# Fitting a nanobody to an acidic helix of Cas2

How do you grip a surface that is both greasy and charged? Our site on the CRISPR-associated endoribonuclease Cas2, from Alphaproteobacteria, is mostly a helix and the loop that follows it, where leucines and methionines lie among aspartates. Covering hydrophobic side chains is generally favorable, but taking water from a neighboring carboxylate is costly unless the binder offers it a new partner.

Here is the target: MNRFVVCYDIASDRRRLQIAQILDAYGDRIQESVFELPVASGLMQECLDSIMDVLDLSEDNLIVYPLCAACNEKTRYFGTSSTEPRIGEESVFVI

And here is our starting nanobody: EVQLVESGGGLVQAGGSLRLSCVASGIIVELYAMAWYRQPPGNERDWVATISRTKTESADSVKGRFTVSRDNAKNTLYLQMNSLEPEDTATYYCWDYWNLIWGQGTLVTVSS

Co-folded model of the target and the binder:
């Protein structure tokens, strides 16, 4: 399955929140300003259309990286997620 | 297959007006974000205006003088250019953000 990685640097707090809300409907936040979208190209086009309604092209930046299935299988993750359950405690996190 | 063809450029006196057209095939102009860019002689390509599903946006240098619009029945994107200045002299290009394709360009020359 293809994926898209979206990275952004938005000058306005209001627009940044709006961009994140749009992206959240299509995938998951993996860093503060990075989302991973497991969607087909048609849905990515719809997502981008919605993003373009919010972006200020004179001061905002946003990049879309397509990631093919084979490349996605080679993705390496390092570090600890703040939402990751702790091993050995088996607790439920209330969010 | 996506193709973009610009037209409507030409020689115009300062203070005059032109309307550029970009006829698109293989896409529905209303559904995709599209833009006008321009390349002045000997310079880099500059953003002019963008139209998306619900919004238009223009560079400060052309705001109030240039208006981007579209005609869905004709799959055509327009750039209405008013109060033209010699600094607006450039080759004007249509751009499709999704397909990453440029048109061939149309030359606008504004004489003083």
């Amino acid at each position: 399955m293809n994926r898209f990685v979206v990275c952004y640097d938005i000058a306005s707090d209001r627009r940044r929140l709006q961009i994140a809300q749009i992206l959240d409907a299509y995938g998951d936040r993996i860093q503060e300003s990075v989302f991973e979208l497991p969607v087909a190209s048609g849905l990515m086009q719809e997502c981008l259309d919605s993003i373009m309604d919010v972006l200020d092209l004179s001061e905002d930046n946003l990049i879309v990286y397509p990631l093919c299935a084979a490349c996605n299988e080679k993705t390496r993750y390092f570090g600890t997620s703040s939402t990751e359950p702790r091993i050995g405690e088996e607790s439920v996190f209330v969010i | 297959e996506v193709q973009l063809v610009e037209s409507g450029g030409g020689l115009v006196q300062a203070g005059g007006s032109l309307r550029l057209s970009c006829v698109a095939s293989g896409i529905i102009v209303e559904l995709y974000a599209m833009a006008w860019y321009r390349q002045p002689p000997g310079n880099e390509r500059d953003w002019v205006a963008t139209i998306s599903r619900t919004k238009t946006e223009s560079a400060d240098s052309v705001k109030g003088r240039f208006t981007v619009s579209r005609d869905n029945a004709k799959n055509t994107l327009y750039l209405q250019m008013n109060s033209l200045e010699p600094e607006d002299t450039a080759t004007y290009y249509c751009w499709d953000y999704w397909n990453l394709i440029w048109g061939q360009g149309t030359l606008v020359t504004v004489s003083s």

Every structure and binding outcome we discuss is predicted, and none is measured. Residues are numbered sequentially along each chain, without an antibody numbering scheme.

At the outset, the binder's CDR2 gathers around target D53 and the adjoining loop, while framework residue W47 rests on target L57. CDR1 and CDR3 meet the helix between target S41 and M52. Each mutant is compared with the working design, the best so far, and its swaps are kept only if it does better.

## CDR1 and CDR2 along the helix

We begin by evaluating Y32->I with S52->D, and the result is a looser predicted binder than the starting design. Binder Y32, in CDR1, lies against target Q45, while binder S52, in CDR2, touches target M52 and hydrogen-bonds to D53. The mutant has no reliable placement on the target. An aspartate beside target D53 plausibly brings repulsion, though we cannot separate the two swaps.

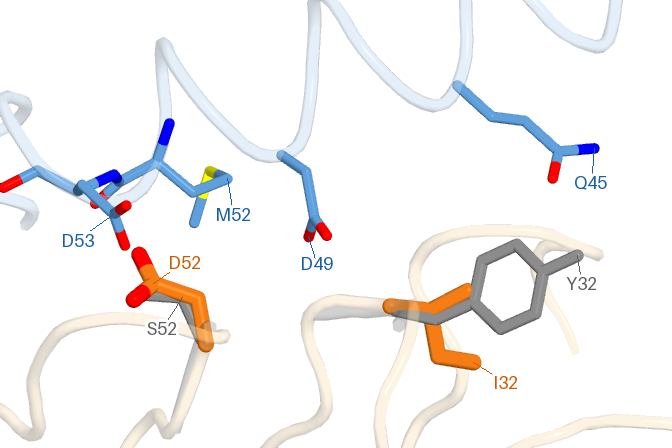
Y32->I and S52->D laid onto the earlier pose, with old side chains in gray, new ones in orange, and target Q45, D49, M52 and D53 in blue. Only one of the repeated predictions is pictured each time, with dashes for its possible hydrogen bonds; some don't hold up in repeat predictions, and the text doesn't count them.

The mutant with L31->K and T54->S is predicted to bind more strongly than the working design. In CDR1, L31 has no lasting contact, whereas lysine just grazes target D49. In CDR2, S54 keeps threonine's backbone and side-chain hydrogen bonds to target D53. Elsewhere, binder R53 settles against target D49, and binder E57 gains a hydrogen bond to the backbone of target S58. Positive charge near an acidic helix may help, but neither swap is tested alone. Both go forward.

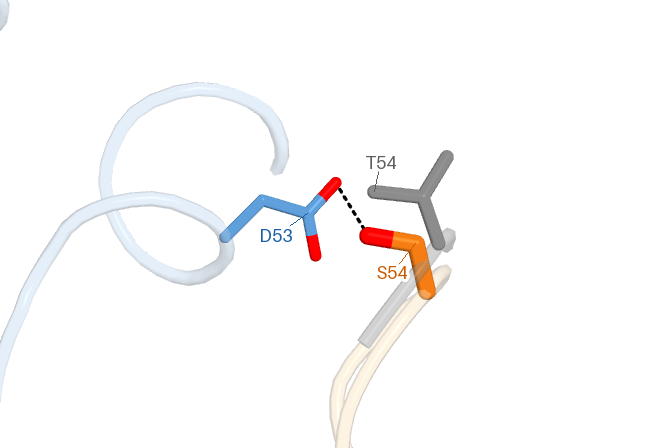
T54->S beside target D53.

If we introduce R53->K and K55->R, the predicted verdict is impaired binding. In the working design's CDR2, R53 leans on target D49 and bonds through its own backbone to D53. Binder K55 lies against target D53 and hydrogen-bonds to the backbone of D53 and L55. Both charges survive, yet the mutant's pose is uncertain, which suggests that charge alone does not describe this loop's fit.

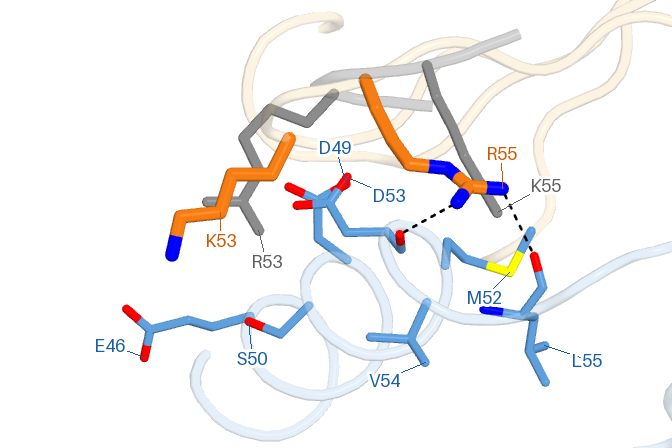
R53->K and K55->R with target residues including D49, D53 and L55.

Adding A33->I, R53->K and K55->R together is expected to make binding much weaker. This repeats the previous pair and enlarges a CDR1 alanine that touches target M52. No dependable complex emerges, so contacts cannot tell us what the isoleucine contributes.

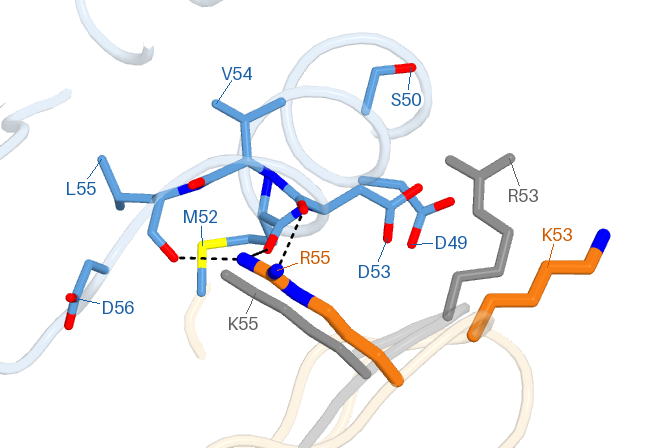
The R53->K and K55->R swaps near target D49, M52, D53 and D56.

Applied to the working design, R53->H with Y97->K is predicted to disfavor binding strongly. Histidine is shorter than arginine and mostly neutral, perhaps a poorer partner for target D49. In CDR3, lysine puts a charge where an aromatic ring rests on target M52. Either could hurt, and the model cannot place this mutant with confidence.

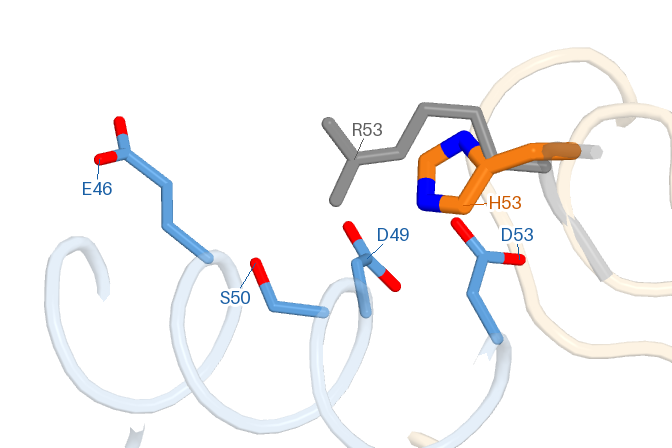
R53->H laid onto the earlier pose, with target E46, D49, S50 and D53.

Now it is K55->R alone that we evaluate, and the mutant is a looser predicted binder than the working design. Arginine preserves lysine's contacts with target D53 and L55 and adds a hydrogen bond to the backbone of M52. The contacts do not explain the loss, so be wary of judging a swap by an extra bond.

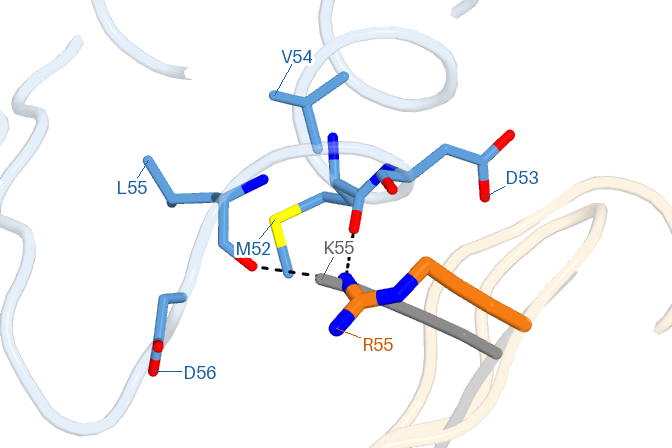
K55->R beside the target stretch from M52 to D56.

The mutant with R53->W and Y97->Q is predicted to show far weaker binding. It gives up both the positive charge beside target D49 and the ring against target M52, and no trustworthy pose is found. Since these binder positions again change together, we cannot divide the blame.

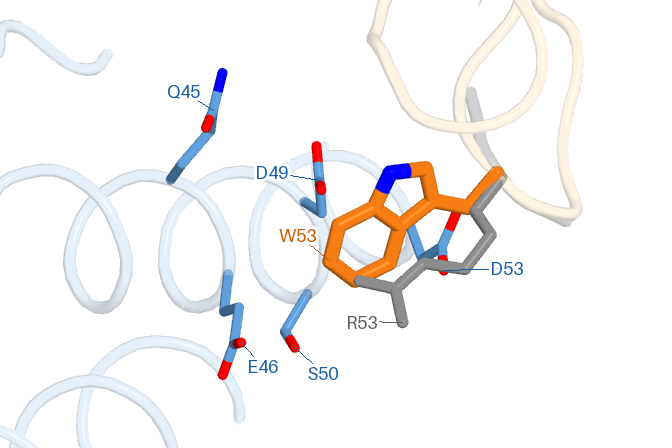
R53->W laid onto the earlier pose, near target Q45, D49 and D53.

## Around target M52 and D53

If A33->I is introduced by itself, the computed verdict is a large impairment. Alanine offers target M52 only a methyl group, and isoleucine offers a larger, branched surface. That sounds suitable for methionine, but the mutant has no convincing pose. Perhaps the interface, with its present set of side chains, does not adjust to the added bulk.

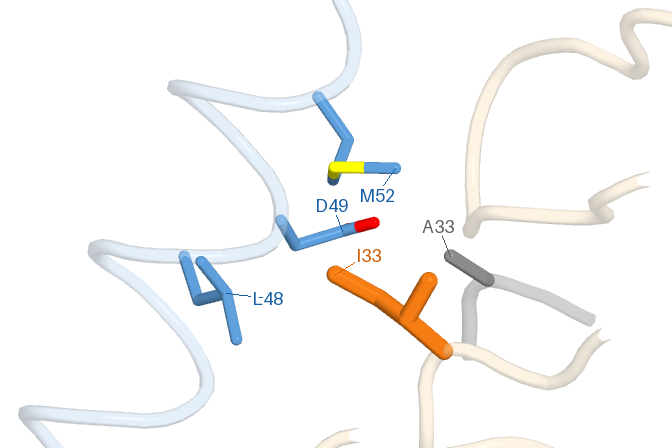
A33->I with target L48, D49 and M52.

Adding T50->V and S52->F makes the modelled binding much weaker. Binder T50, in CDR2, rests on target L57, and valine roughly preserves its shape. Phenylalanine is the more drastic change, replacing the small hydroxyl partner of target D53 with a bulky ring. That makes it the likelier culprit, though the swaps come together and the new contacts are unresolved.

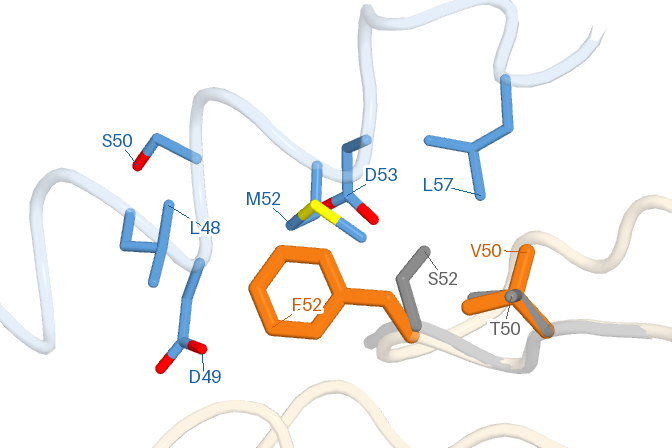
T50->V and S52->F laid onto the earlier pose, near target M52, D53 and L57.

Applied to the working design, S54->N is about neutral for predicted binding. Asparagine touches target D53 and still hydrogen-bonds to it, but the bond from its backbone is gone. Binder S52 and R53 also lose hydrogen bonds to that aspartate, while binder K55 gains one to the backbone of target M52. This polar network apparently tolerates some rearrangement. We keep serine.

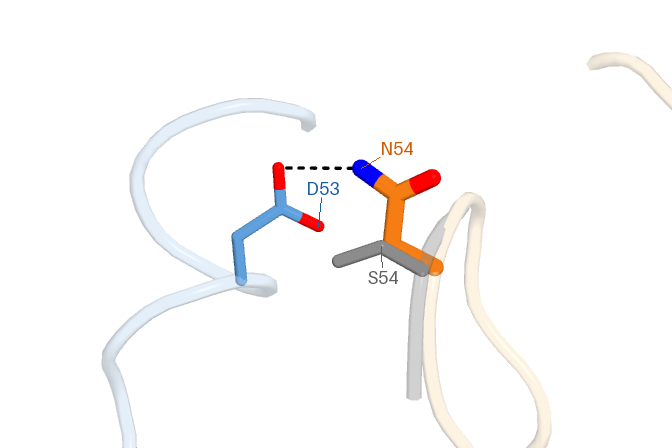
S54->N beside target D53.

Next under evaluation are Y32->F, S52->I and S54->A, which give a far looser predicted binder. Each removes a hydroxyl, from the ring on target Q45 and from the serines that bond to target D53. The pose is too uncertain to read, but depriving that carboxylate of partners is a reasonable suspicion.

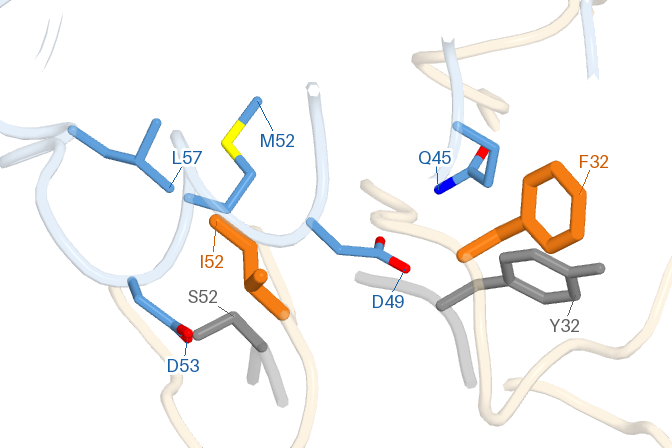
Y32->F and S52->I with target Q45, D49, M52, D53 and L57.

## The two ends of the site and the helix between

The mutant with E57->Q and W98->Y is expected to bind on par with the working design. In CDR2, E57 sits close to the like charge of target D56. Glutamine removes that conflict, stays against target L57, and bonds to the backbone of target L55 and L57 instead of L57 and S58. In CDR3, W98 spreads over target F4, S41, M44, Q45 and L48. Tyrosine gains a bond to the backbone of S41 but covers only S41 and Q45. Relief of repulsion may offset lost packing, and neither swap is kept from this mutant.

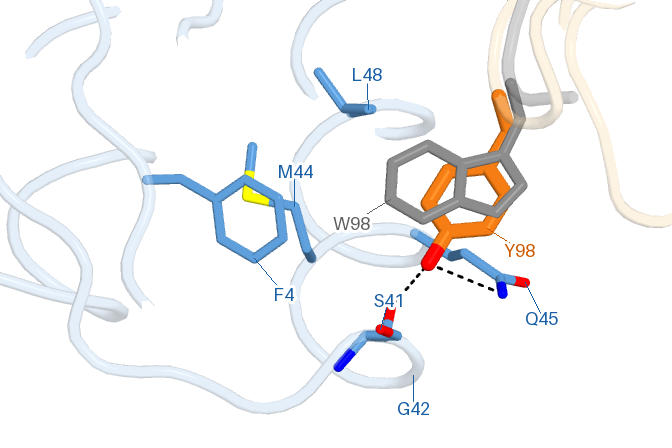
W98->Y among target F4, S41, M44, Q45 and L48.

If we introduce S52->N, the expected verdict is severe impairment. Here we have an isolated test of the serine that touches target M52 and bonds to D53. Asparagine can also form hydrogen bonds, yet the mutant finds no secure pose. We can infer that serine's small size or precise geometry matters, beyond polarity alone.

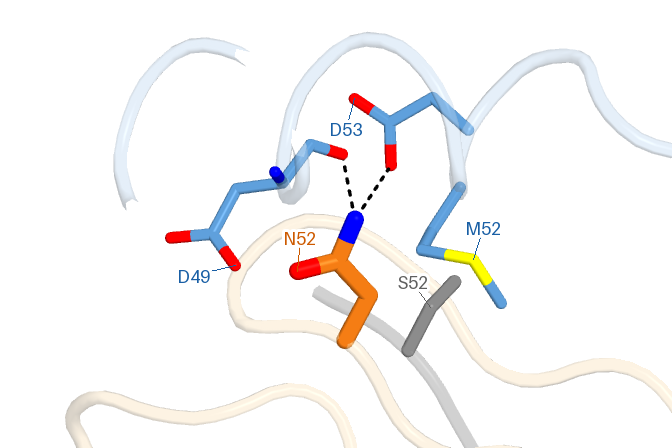
S52->N with target D49, M52 and D53.

Adding A33->M, K55->R and W98->Y is predicted to weaken binding greatly. These swaps lengthen the side chain facing target M52, alter the donor to the target backbone at D53 and L55, and shrink the ring over target M44 and L48. K55->R alone is already unfavorable in this working design, and without a credible complex we cannot apportion the rest.

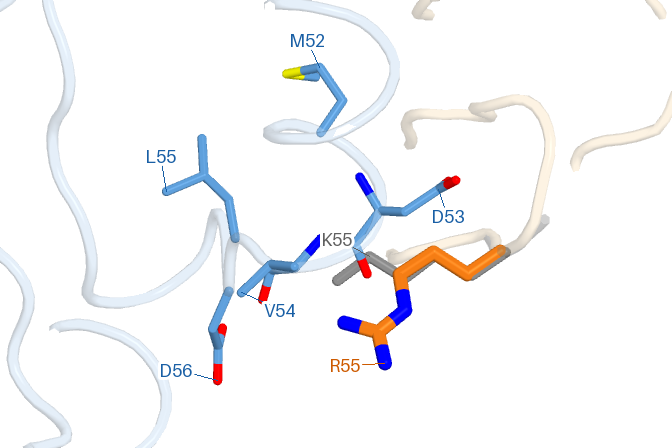
K55->R laid onto the earlier pose, beside target M52 through D56.

## CDR2 where the helix meets the loop

Applied together, S54->R, K55->R and E57->Q favor binding in the prediction. Binder R54 replaces serine's side-chain hydrogen bond with a salt bridge to target D53, lying against it and retaining the backbone bond. Binder R55 now bonds to the backbone of target M52 and V54 as well as D53 and L55. Binder Q57 removes the negative charge beside target D56 and bonds to the backbone of L55 and L57. Meanwhile, binder R53 loses its backbone bond to target D53.

The loop becomes more positive opposite an acidic surface, which plausibly helps. But K55->R is unfavorable alone, and E57->Q has appeared in a neutral pair, so credit belongs to the combination. All three enter the working design.

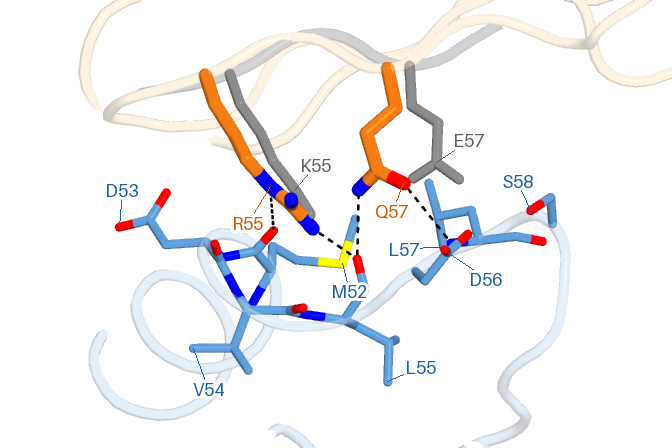
K55->R and E57->Q along the target stretch from M52 to S58.

It is R55->Y with Y97->F that we evaluate next, and the modelled result is a far looser binder than this new working design. Tyrosine cannot reproduce arginine's fan of hydrogen bonds to the target backbone, whereas phenylalanine keeps a ring for target M52 and loses only a hydroxyl. Suspicion falls on binder position 55, although neither swap is isolated and the pose is unreliable.

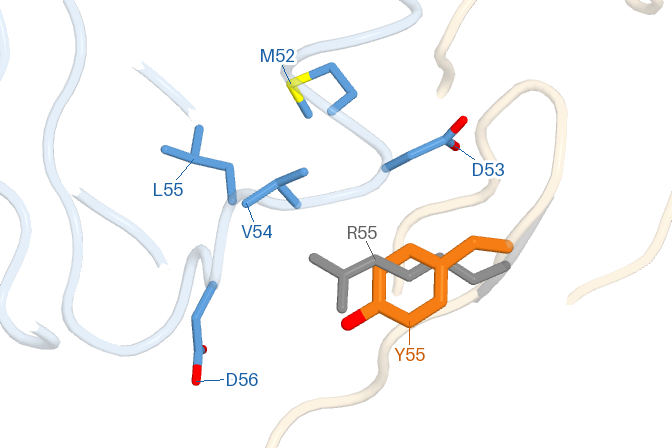
R55->Y beside target M52, D53, V54, L55 and D56.

The mutant with R54->Q and Y97->I is predicted to show weaker binding. Glutamine keeps the packing and backbone bond to target D53 but forfeits the salt bridge. Isoleucine only brushes target L48 and M52, where tyrosine rests against M52. New hydrogen bonds from the backbones of binder A33 and R53, to target D49 and D53 respectively, apparently fail to compensate.

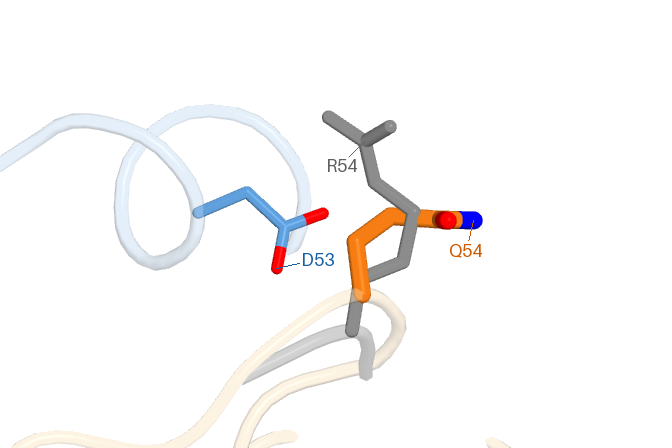
R54->Q beside target D53.

## The helix face at target L48 and D49

If A33->I is introduced into the present working design, the predicted verdict is a large improvement. Isoleucine keeps alanine's contact with target M52 and extends to L48, probably burying more hydrophobic surface. Binder R54 gives up its packing on target D53, and binder R55 its bond to the backbone of target V54. We carry the swap forward.

Recall that this same swap is strongly unfavorable in the earlier working design. The two backgrounds differ only at binder positions 54, 55 and 57, so the effect of a CDR1 swap depends on CDR2. Perhaps the revised loop anchors the binder in a way that accommodates isoleucine.

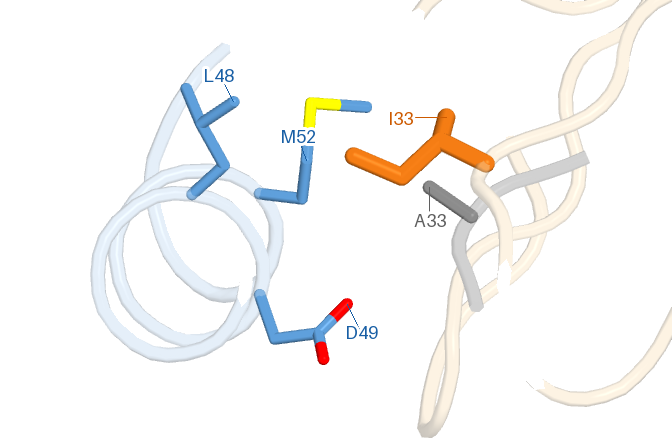
A33->I beside target L48, D49 and M52.

Adding R53->K and S58->Y leaves predicted binding about the same. Lysine still lies against target D49, though arginine's salt bridge to it disappears. Binder position 58, in CDR2, makes no persistent contact as either serine or tyrosine. That salt bridge seems dispensable in this pairing, and the working design stays as it is.

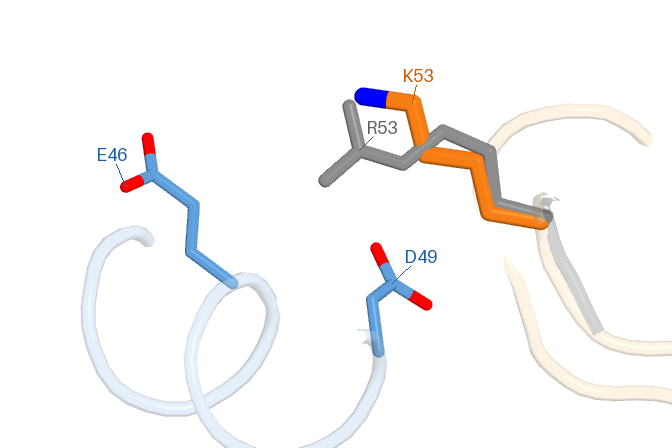
R53->K with target E46 and D49.

## The whole interface

The best design overall carries L31->K, A33->I, T54->R (by way of serine), K55->R and E57->Q. It is predicted to bind far better than the start, with a confidently modelled interface.

Here is its sequence: EVQLVESGGGLVQAGGSLRLSCVASGIIVEKYIMAWYRQPPGNERDWVATISRRRTQSADSVKGRFTVSRDNAKNTLYLQMNSLEPEDTATYYCWDYWNLIWGQGTLVTVSS

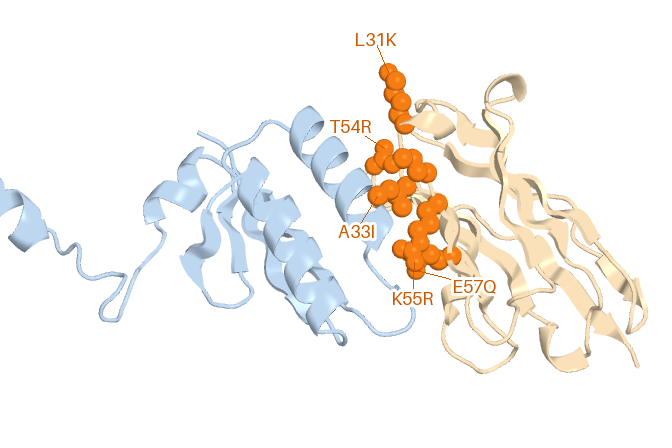
The final complex, with the target in pale blue, the binder in pale orange, and side chains that differ from the start as orange spheres.

So what does this target want? Along the helix, the predictions favor hydrophobic cover: binder W98 over target F4, M44 and L48, binder Y97 on target M52, and binder I33 across target L48 and M52. Binder Y32 rests on target Q45, and binder W47 and T50 on target L57, though none of these three is tested alone.

Where the helix ends, they favor a positive, hydrogen-bonding CDR2, taken as a set. That means arginine or lysine at binder position 53 beside target D49, arginine at 54 for target D53, arginine at 55 for the target backbone, and neutral glutamine at 57 along the target's loop.

They also favor keeping the small serine at binder position 52, since every mutant replacing it fares worse. Replacing binder Y97 looks risky too, though it only ever changes alongside other residues. Finally, the predictions argue against judging a swap apart from its neighbors: arginine at binder position 55 is unfavorable alone, and isoleucine at 33 is favored only once the revised CDR2 is in place.